# Editing a minibinder against ferrous iron transport protein A

The surface covered by the binder consists of several β-strands and their adjoining loops on ferrous iron transport protein A from a Chloroflexota bacterium. The sequence used may represent one domain of that protein. The binder is a 93-residue minibinder built from strands and helices. All structures and binding outcomes described here are computed predictions, and none is a measurement.

Target sequence: MVSLPPELAAKVEHAPNAPVDLIVRVKDDPSAHVHELESLGWIVRRTFSLTPSVAIKGPASASLALANKNWVLAIEEDKPVHTM

Starting design: GEIEFRFEKEGGNVFAVIRDEDTGREYRVNLSNYFKDDDPYRSAQDAAERFAQVLYEKLREAGVDESVVEAVARRVEQDSEDFYREALEVLRQ

This is the structural model for those sequences.
Amino acid sequence: MVSLPPELAAKVEHAPNAPVDLIVRVKDDPSAHVHELESLGWIVRRTFSLTPSVAIKGPASASLALANKNWVLAIEEDKPVHTM
Amino acid sequence: GEIEFRFEKEGGNVFAVIRDEDTGREYRVNLSNYFKDDDPYRSAQDAAERFAQVLYEKLREAGVDESVVEAVARRVEQDSEDFYREALEVLRQ
Repeated sequence: MVSLPPELAAKVEHAPNAPVDLIVRVKDDPSAHVHELESLGWIVRRTFSLTPSVAIKGPASASLALANKNWVLAIEEDKPVHTM
Repeated sequence: GEIEFRFEKEGGNVFAVIRDEDTGREYRVNLSNYFKDDDPYRSAQDAAERFAQVLYEKLREAGVDESVVEAVARRVEQDSEDFYREALEVLRQ
């Protein structure tokens, strides 16, 4: 079980239907978890190989079920990177 | 906060330049050695995947904050051919 970042936890409590963009870091092949994530109601945007993870979008409250999955290493909100 | 990422040429070298708005920290990481290994191109995808991996490794070696490394690595992996080409263009300016 992993802890939700404080800002995400606050959204779960105060704005459970607010859309969130998350990065879910995983222990193994991220593609193995795509169907389960979709069954939980997440939109899976893509997977990443260098830092094994899955980018997903959905309501903040759906994060609670993810925190308990044994294949989840960490959950964080996606941080934008702007090119100049 | 956001992360700003660009390539810069300095002398005969190309650098990854990264600024983290949350901390105000700026990192400059030399990427030029990647381009000195003249390997015949098998495909643009293979070259770009190697570039993304080398960039990730170089940022970690330079002591860039782990969360910043991971965010930049994910962004580069999304468009690795575009980033590879851009770095090469900057180097050849």

In the starting model, the binder's first strand pairs with the target's C-terminal segment, from Pro80 to Met84. Binder helix 3 lies across target Ile23, Arg25, Arg46 and Phe48, and helices 2 and 3 both meet the target loop from Ser49 to Thr51. Each step edits the best design so far, called the incumbent, and is judged against it.

## Step 1: phenylalanine 5 to glutamine

Binder Phe5, in strand 1, makes backbone hydrogen bonds with target His82 and Met84. The prediction for glutamine here is that binding goes down, and the edit is dropped.

Gln5 keeps those bonds, while elsewhere binder Arg74 gains a salt bridge with target Glu76 and binder Gln78 leaves target Phe48. The contacts give no clear explanation, though a polar side chain may support the paired strand less well than a hydrophobic ring.

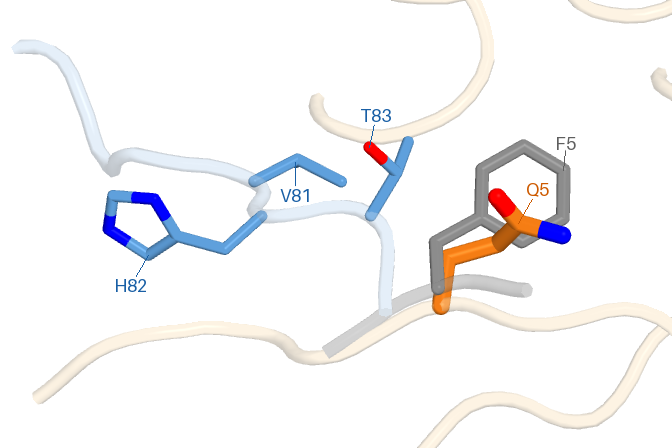
Phenylalanine 5 to glutamine near target Val81, His82 and Thr83, with the old side chain in gray, the new one in orange and target residues in blue. These views use one predicted model apiece and draw its polar contacts as dashes; some don't hold up in repeat predictions, and the text doesn't count them.

## Step 2: glutamate 77 to phenylalanine

Binder Glu77, in helix 3, rests against target Phe48, Ser49 and Leu50 and hydrogen-bonds to the backbone of the latter two. The phenylalanine variant is predicted to bind far less strongly than the incumbent and is discarded.

The complex can no longer be modelled reliably. A carboxylate can accept hydrogen bonds from a loop's backbone amides and a phenyl ring cannot, so the edit probably removes an anchor.

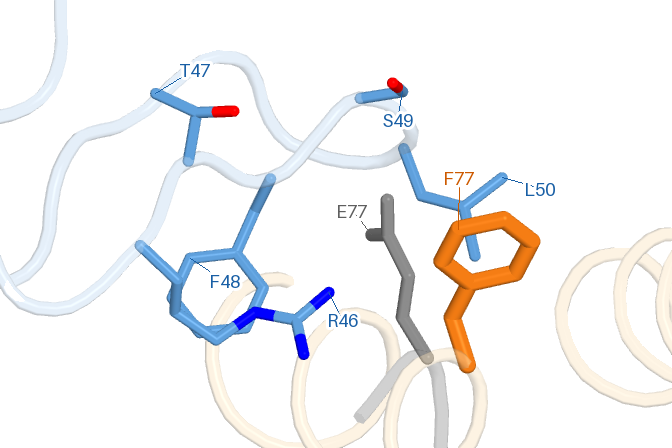
Glutamate 77 to phenylalanine, overlaid on the earlier pose, near target Phe48, Ser49 and Leu50.

## Step 3: glutamate 4 to alanine, phenylalanine 5 to tryptophan, aspartate 20 to leucine, glutamate 70 to leucine

Binder Glu4 touches target Met84, next to the strand-pairing Phe5. Binder Asp20 (strand 2) and Glu70 (helix 3) form salt bridges with target Lys79 and Arg25, respectively. The computed effect of these edits on binding is a reduction, and none is kept.

Trp5 lies against target Val81, His82 and Thr83, but both salt bridges disappear, as does another between binder Asp22 and target Lys79. Lost charge pairing may outweigh the added packing, although no single edit can be blamed.

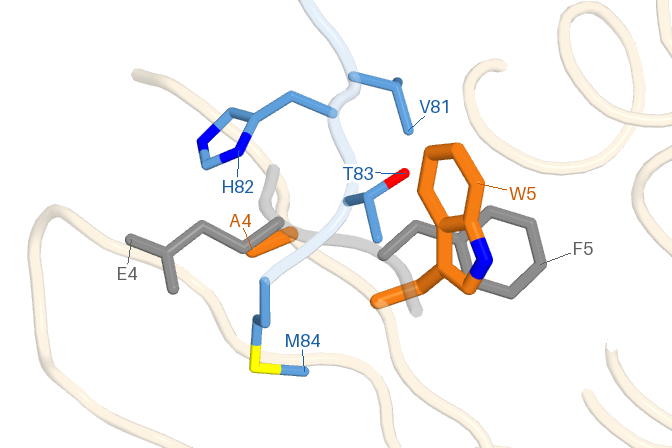
Phenylalanine 5 to tryptophan and glutamate 4 to alanine, beside target Val81 through Met84.

## Step 4: arginine 6 to glutamate

Binder Arg6, in strand 1, only grazes target Met84. The prediction for this charge reversal is that binding stays about level, so the incumbent stands.

Glu6 settles against target Met84 as binder Glu4 gives up that contact. One contact appears to substitute for the other, with charge mattering little here.

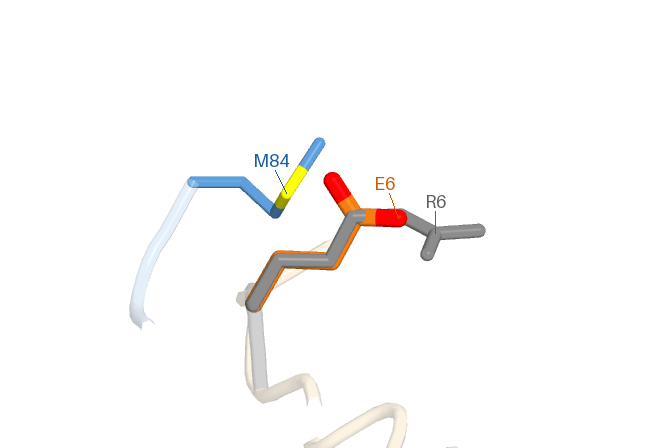
Arginine 6 to glutamate, beside target Met84.

## Step 5: glutamate 77 to arginine

Binder Glu77 hydrogen-bonds to the backbone of target Ser49 and Leu50. The arginine variant is expected to bind much less strongly than the incumbent and is set aside.

No dependable placement of the binder emerges. Arginine is long and polar, but its side chain donates hydrogen bonds. Together with step 2, this suggests that the target loop needs an acceptor.

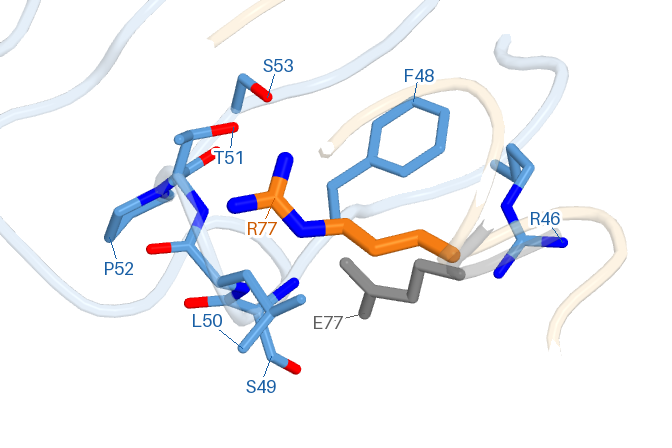
Glutamate 77 to arginine, overlaid on the earlier pose, near target Arg46, Phe48, Ser49 and Leu50.

## Step 6: alanine 52 to leucine

Binder Ala52, in helix 2, scarcely reaches target Leu50. The modelled effect of leucine on binding is an improvement, and this variant becomes the incumbent.

Leu52 now packs against target Leu50, as does binder Tyr56, while binder Gln53 loses that contact. The longer aliphatic side chain probably helps bury this hydrophobic loop residue. The gain comes even though binder Glu4 and Phe5 lose their contacts with target Met84.

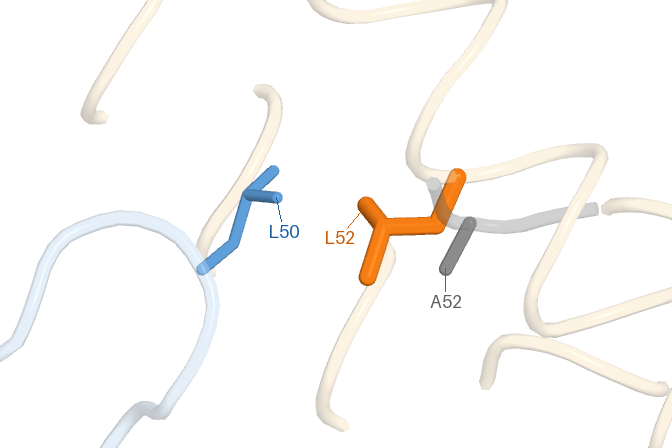
Alanine 52 to leucine, beside target Leu50.

## Step 7: glutamate 2 to tryptophan, phenylalanine 5 to tyrosine, valine 72 to tryptophan, arginine 75 to methionine

Binder Glu2, in the N-terminal loop, touches target Pro80 and His82, and binder Phe5 meets His82 and Thr83. From helix 3, binder Arg75 rests on target Val81, which Val72 only brushes. The prediction for this set is that binding falls sharply, and it is rejected.

The model yields no trustworthy complex. Tryptophan in place of the small Val72 may crowd the fold, but the edits cannot be separated.

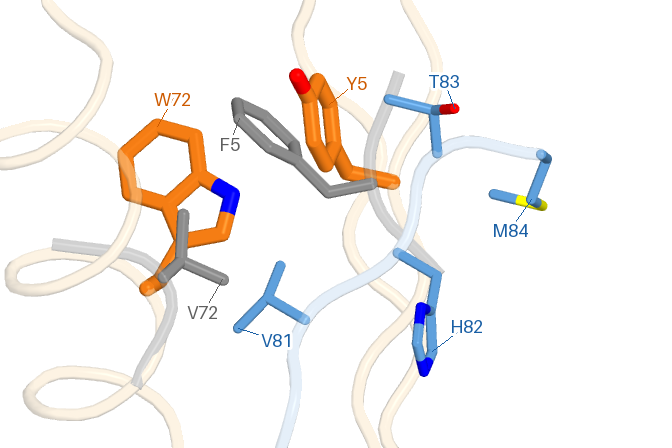
Phenylalanine 5 to tyrosine and valine 72 to tryptophan, near target Val81 through Met84.

## Step 8: phenylalanine 5 to isoleucine, aspartate 20 to tyrosine, leucine 52 to phenylalanine, arginine 74 to lysine

Binder Phe5 pairs with target His82, Asp20 bridges to target Lys79, and Leu52 covers target Leu50. Binder Arg74, in helix 3, lies across target Ile23 and Phe48. This variant is predicted to bind far less strongly than the incumbent, which remains in place.

Its position on the target is too uncertain for contacts to be read. Several parts of the interface change at once, leaving the cause unresolved.

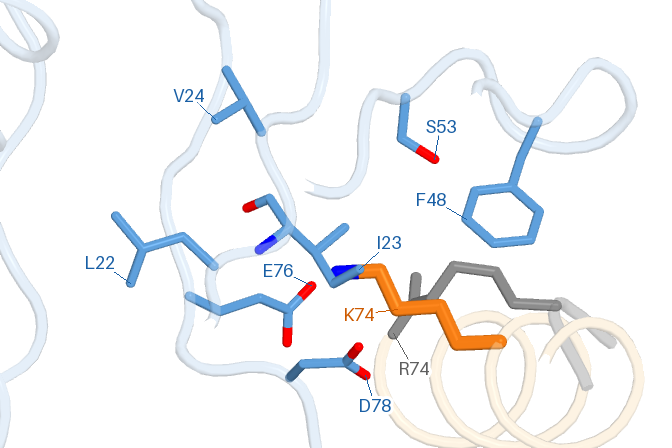
Arginine 74 to lysine, overlaid on the earlier pose, near target Ile23, Phe48 and Glu76.

## Step 9: glutamate 86 to proline

Binder Glu86, in helix 4, makes only glancing contact with target Met84. The computed effect of proline on binding is a large reduction, and the edit is dropped.

Pro86 has no lasting target contact, and binder Gln78 leaves target Phe48. These changes seem too small to explain the result. Proline lacks the amide hydrogen that a helix needs, so distortion of helix 4 is a likelier cause.

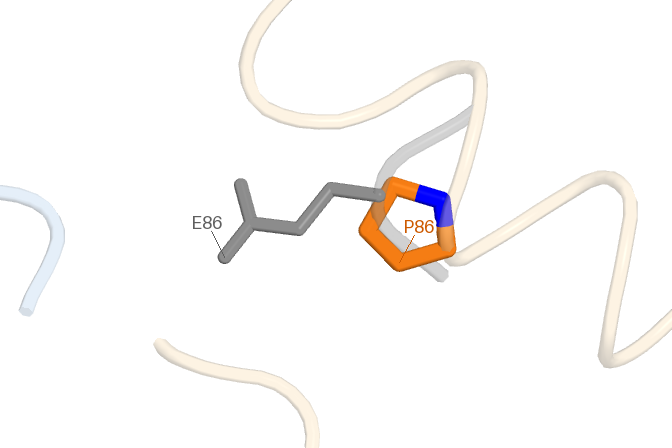
Glutamate 86 to proline, with the old binder overlaid on the new pose and no target residue near enough to draw.

## Step 10: glutamate 2 to aspartate

Binder Glu2 sits against target Pro80 and His82. The prediction for the shorter acid is that binding is essentially flat, so the incumbent keeps glutamate.

Asp2 retains both contacts and hydrogen-bonds to target His82. This terminal loop seems to accommodate either length.

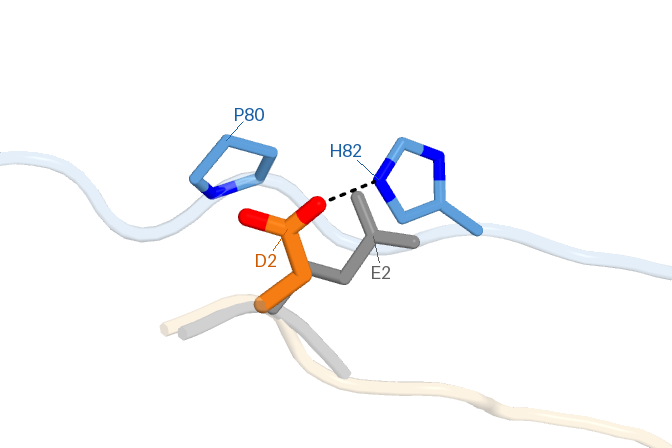
Glutamate 2 to aspartate, beside target Pro80 and His82.

## Step 11: phenylalanine 83 to serine

Binder Phe83, in helix 4, leans on target Thr83. The serine variant is expected to bind less strongly than the incumbent and is not retained.

Ser83 makes no persistent contact with the target. A small polar side chain presumably leaves uncovered the surface that the ring buries.

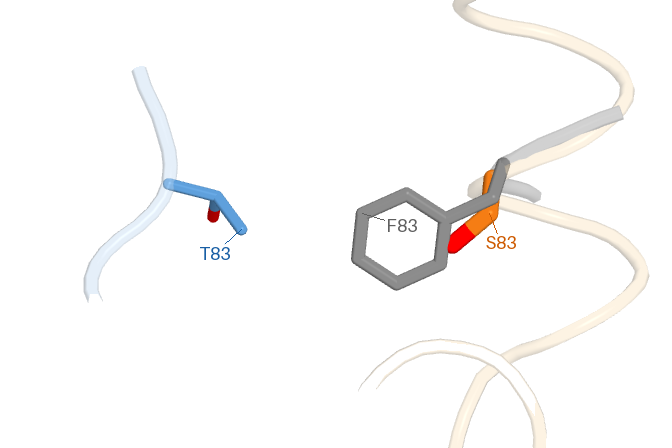
Binder phenylalanine 83 to serine, beside target Thr83.

## Step 12: isoleucine 3 to threonine, alanine 71 to methionine, arginine 74 to valine, glutamate 77 to aspartate

Binder Ile3, in strand 1, pairs with the backbone of target Pro80 and His82. It also contacts target Lys79 and Val81, which binder Ala71 just reaches. Binder Arg74 and Glu77 both touch target Phe48. The modelled effect on binding is a large reduction, and the set is discarded.

No reliable binding arrangement is found. Aspartate may be too short to reach the target loop's backbone, but any of the other edits could also be responsible.

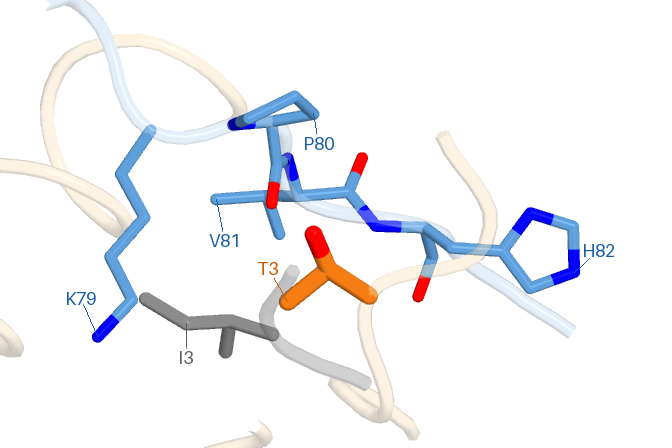
Isoleucine 3 to threonine, overlaid on the earlier pose, near target Lys79 through His82.

## Step 13: alanine 71 to glycine

Binder Ala71, in helix 3, lightly touches target Lys79 and Val81. The prediction for glycine is that binding goes down, so alanine stays.

Gly71 grazes only target Val81. Binder Phe5 and Glu77 regain hydrogen bonds to the target backbone, so the contacts do not readily explain the decline. Glycine's flexibility may destabilize the helix.

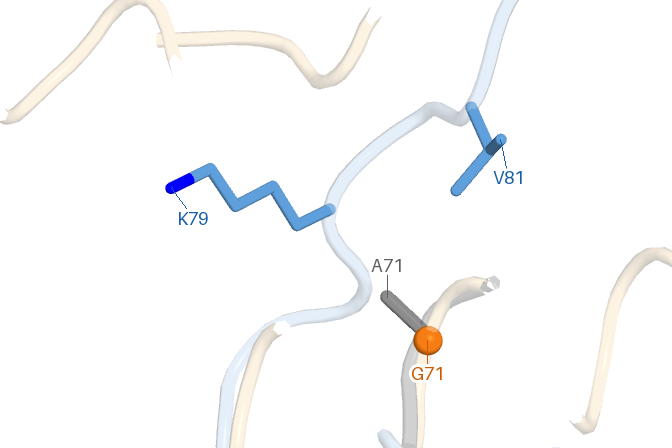
Alanine 71 to glycine, near target Lys79 and Val81.

## Step 14: glutamine 78 to arginine

Binder Gln78, in helix 3, lies against target Arg46 and Phe48. The arginine variant is predicted to bind less strongly than the incumbent and is dropped.

Arg78 keeps both contacts and adds a salt bridge with target Asp78, but it also places a positive charge beside target Arg46. That repulsion, or the extra bulk, may cost more than the bridge returns.

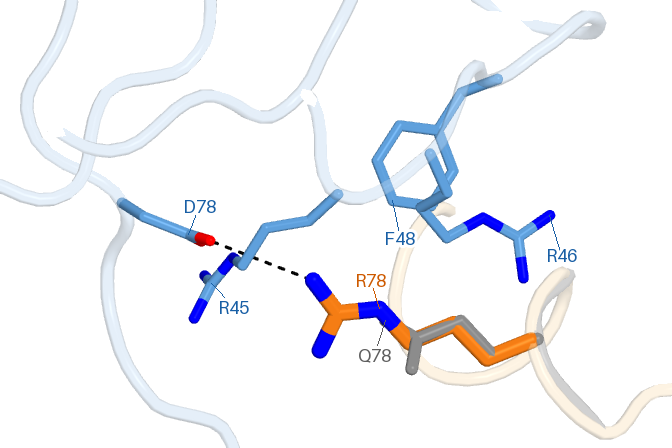
Binder glutamine 78 to arginine, near target Arg45, Arg46, Phe48 and Asp78.

## Step 15: arginine 6 to phenylalanine, glutamate 70 to glutamine, valine 72 to threonine, glutamate 77 to threonine

In the incumbent, Arg6 touches target Met84, Glu70 bridges to target Arg25, Val72 brushes target Val81, and Glu77 hydrogen-bonds to the backbone of target Ser49. The computed effect of these edits on binding is a steep reduction, and none is carried forward.

The binder's placement becomes uncertain. Loss of Glu77 is a plausible cause given steps 2 and 5, though this step does not isolate it.

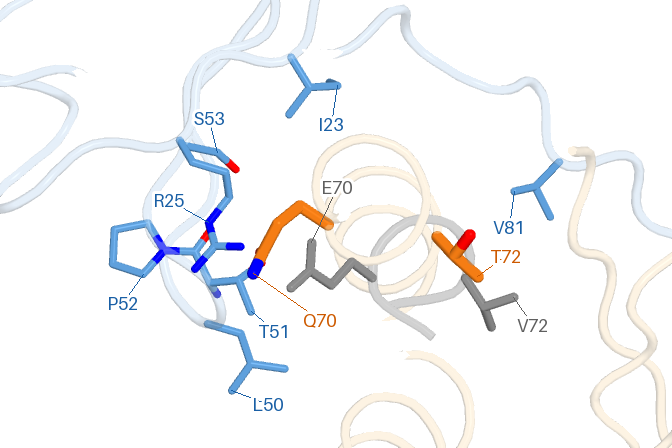
Glutamate 70 to glutamine and valine 72 to threonine, overlaid on the earlier pose, near target Arg25, Thr51 and Val81.

## Step 16: phenylalanine 5 to tryptophan, leucine 52 to aspartate, glutamate 70 to histidine, alanine 73 to glycine

Binder Phe5 meets target His82 and Thr83, and binder Glu70 pairs with target Arg25. Binder Leu52 covers target Leu50, which Ala73 of helix 3 skims. The prediction for this set is that binding drops greatly, and the incumbent stands.

There is no credible complex to inspect. A charge beside target Leu50 and a glycine within a helix are both plausible liabilities, but their contributions are unknown.

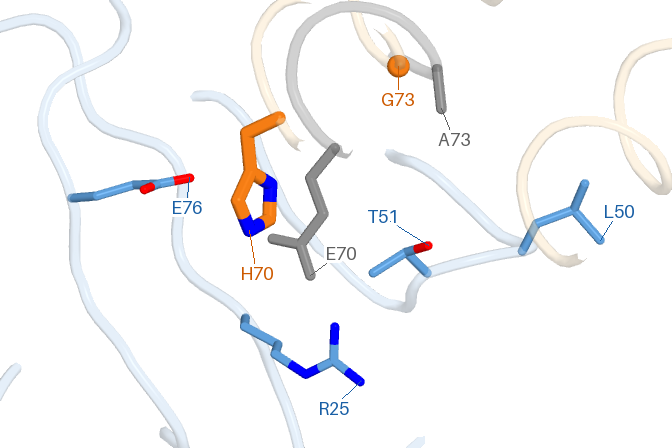
Glutamate 70 to histidine and alanine 73 to glycine, near target Arg25, Leu50, Thr51 and Glu76.

## Step 17: glutamate 70 to arginine

Binder Glu70 forms a salt bridge with target Arg25 and touches target Thr51, while lying near the like charge of target Glu76. The arginine variant is expected to bind more strongly than the incumbent and replaces it, retaining Leu52.

Arg70 bridges to target Glu76 and packs against target Arg25 and Thr51, with Arg25 now the like-charged neighbor. Either residue therefore meets both attraction and repulsion, and arginine's reach may simply offer the better geometry. Binder Glu77 also recovers its hydrogen bond to the backbone of target Leu50, suggesting a better-seated helix.

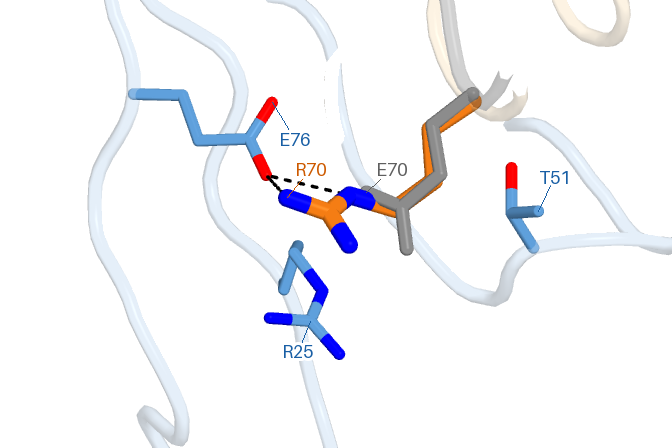
Glutamate 70 to arginine, near target Arg25, Thr51 and Glu76.

## Step 18: glutamate 2 to serine, glutamate 4 to leucine, glutamine 78 to alanine, glutamate 86 to arginine

Binder Glu2 touches target Pro80 and hydrogen-bonds to target His82, which binder Glu4 only grazes. Binder Gln78 rests on target Arg46 and Phe48, and binder Glu86 has no stable target contact. The modelled effect on binding is an improvement, and all four edits enter the incumbent.

Leu4 lies against target His82 and Met84, and Arg86 hydrogen-bonds to target Thr83. Ser2 keeps only target Pro80, while Ala78 hardly reaches target Arg46. The new contacts along the target's terminal segment may outweigh these losses, but no edit can be credited alone.

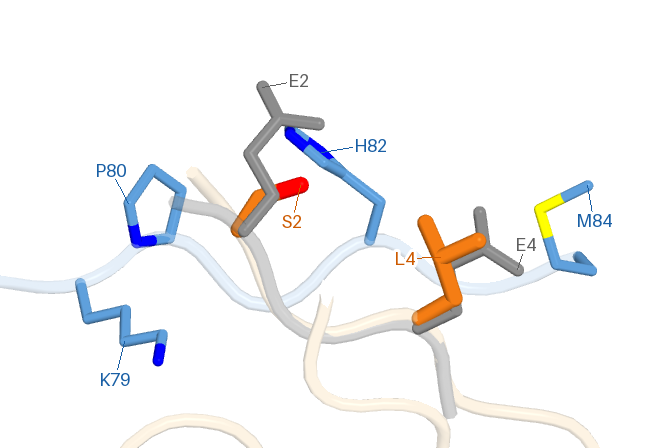
Glutamate 2 to serine and glutamate 4 to leucine, near target Lys79, Pro80, His82 and Met84.

## The combined edits

The best design overall carries Ser2, Leu4, Leu52, Arg70, Ala78 and Arg86. It is predicted to bind far more strongly than the starting design, and its interface is modelled with confidence.

Final design: GSILFRFEKEGGNVFAVIRDEDTGREYRVNLSNYFKDDDPYRSAQDAAERFLQVLYEKLREAGVDESVVRAVARRVEADSEDFYRRALEVLRQ

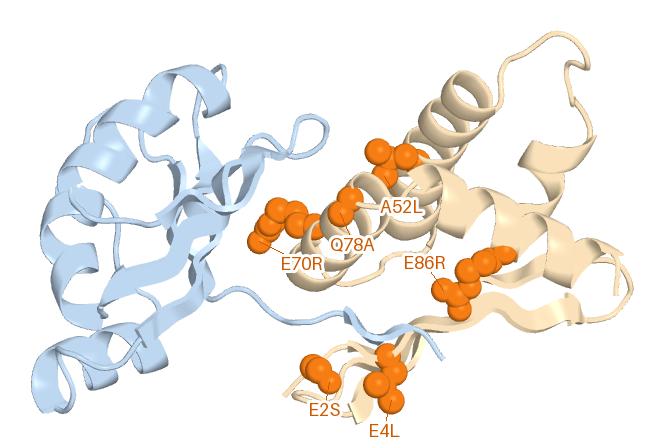
The whole final complex, with the target in pale blue, the binder in pale orange and side chains that differ from the start as orange spheres.

## What the predictions favor

Around target Phe48 to Thr51, the predictions favor a hydrogen-bond acceptor with hydrophobic packing nearby. Binder Glu77 engages the loop backbone, and every variant lacking it fares far worse. Leucine is preferred to alanine at binder position 52, where it joins Tyr56 in covering target Leu50.

Along the target's C-terminal segment, the favored design pairs backbones through binder Ile3 and Phe5 and adds nonpolar contacts from Leu4 and Phe83. Binder Asp20 and Asp22 complement target Lys79. On helix 3, arginine is preferred to glutamate at position 70, where it reaches target Glu76 alongside binder Arg74, which also covers target Ile23 and Phe48. Of these binder positions, only 5, 70 and 83 are tested singly.

The predictions disfavor replacing the binder's aromatic rings with glutamine at position 5 or serine at position 83, and placing arginine at position 78 beside target Arg46. They also disfavor proline or glycine in the interface helices, even at positions that make almost no contact with the target.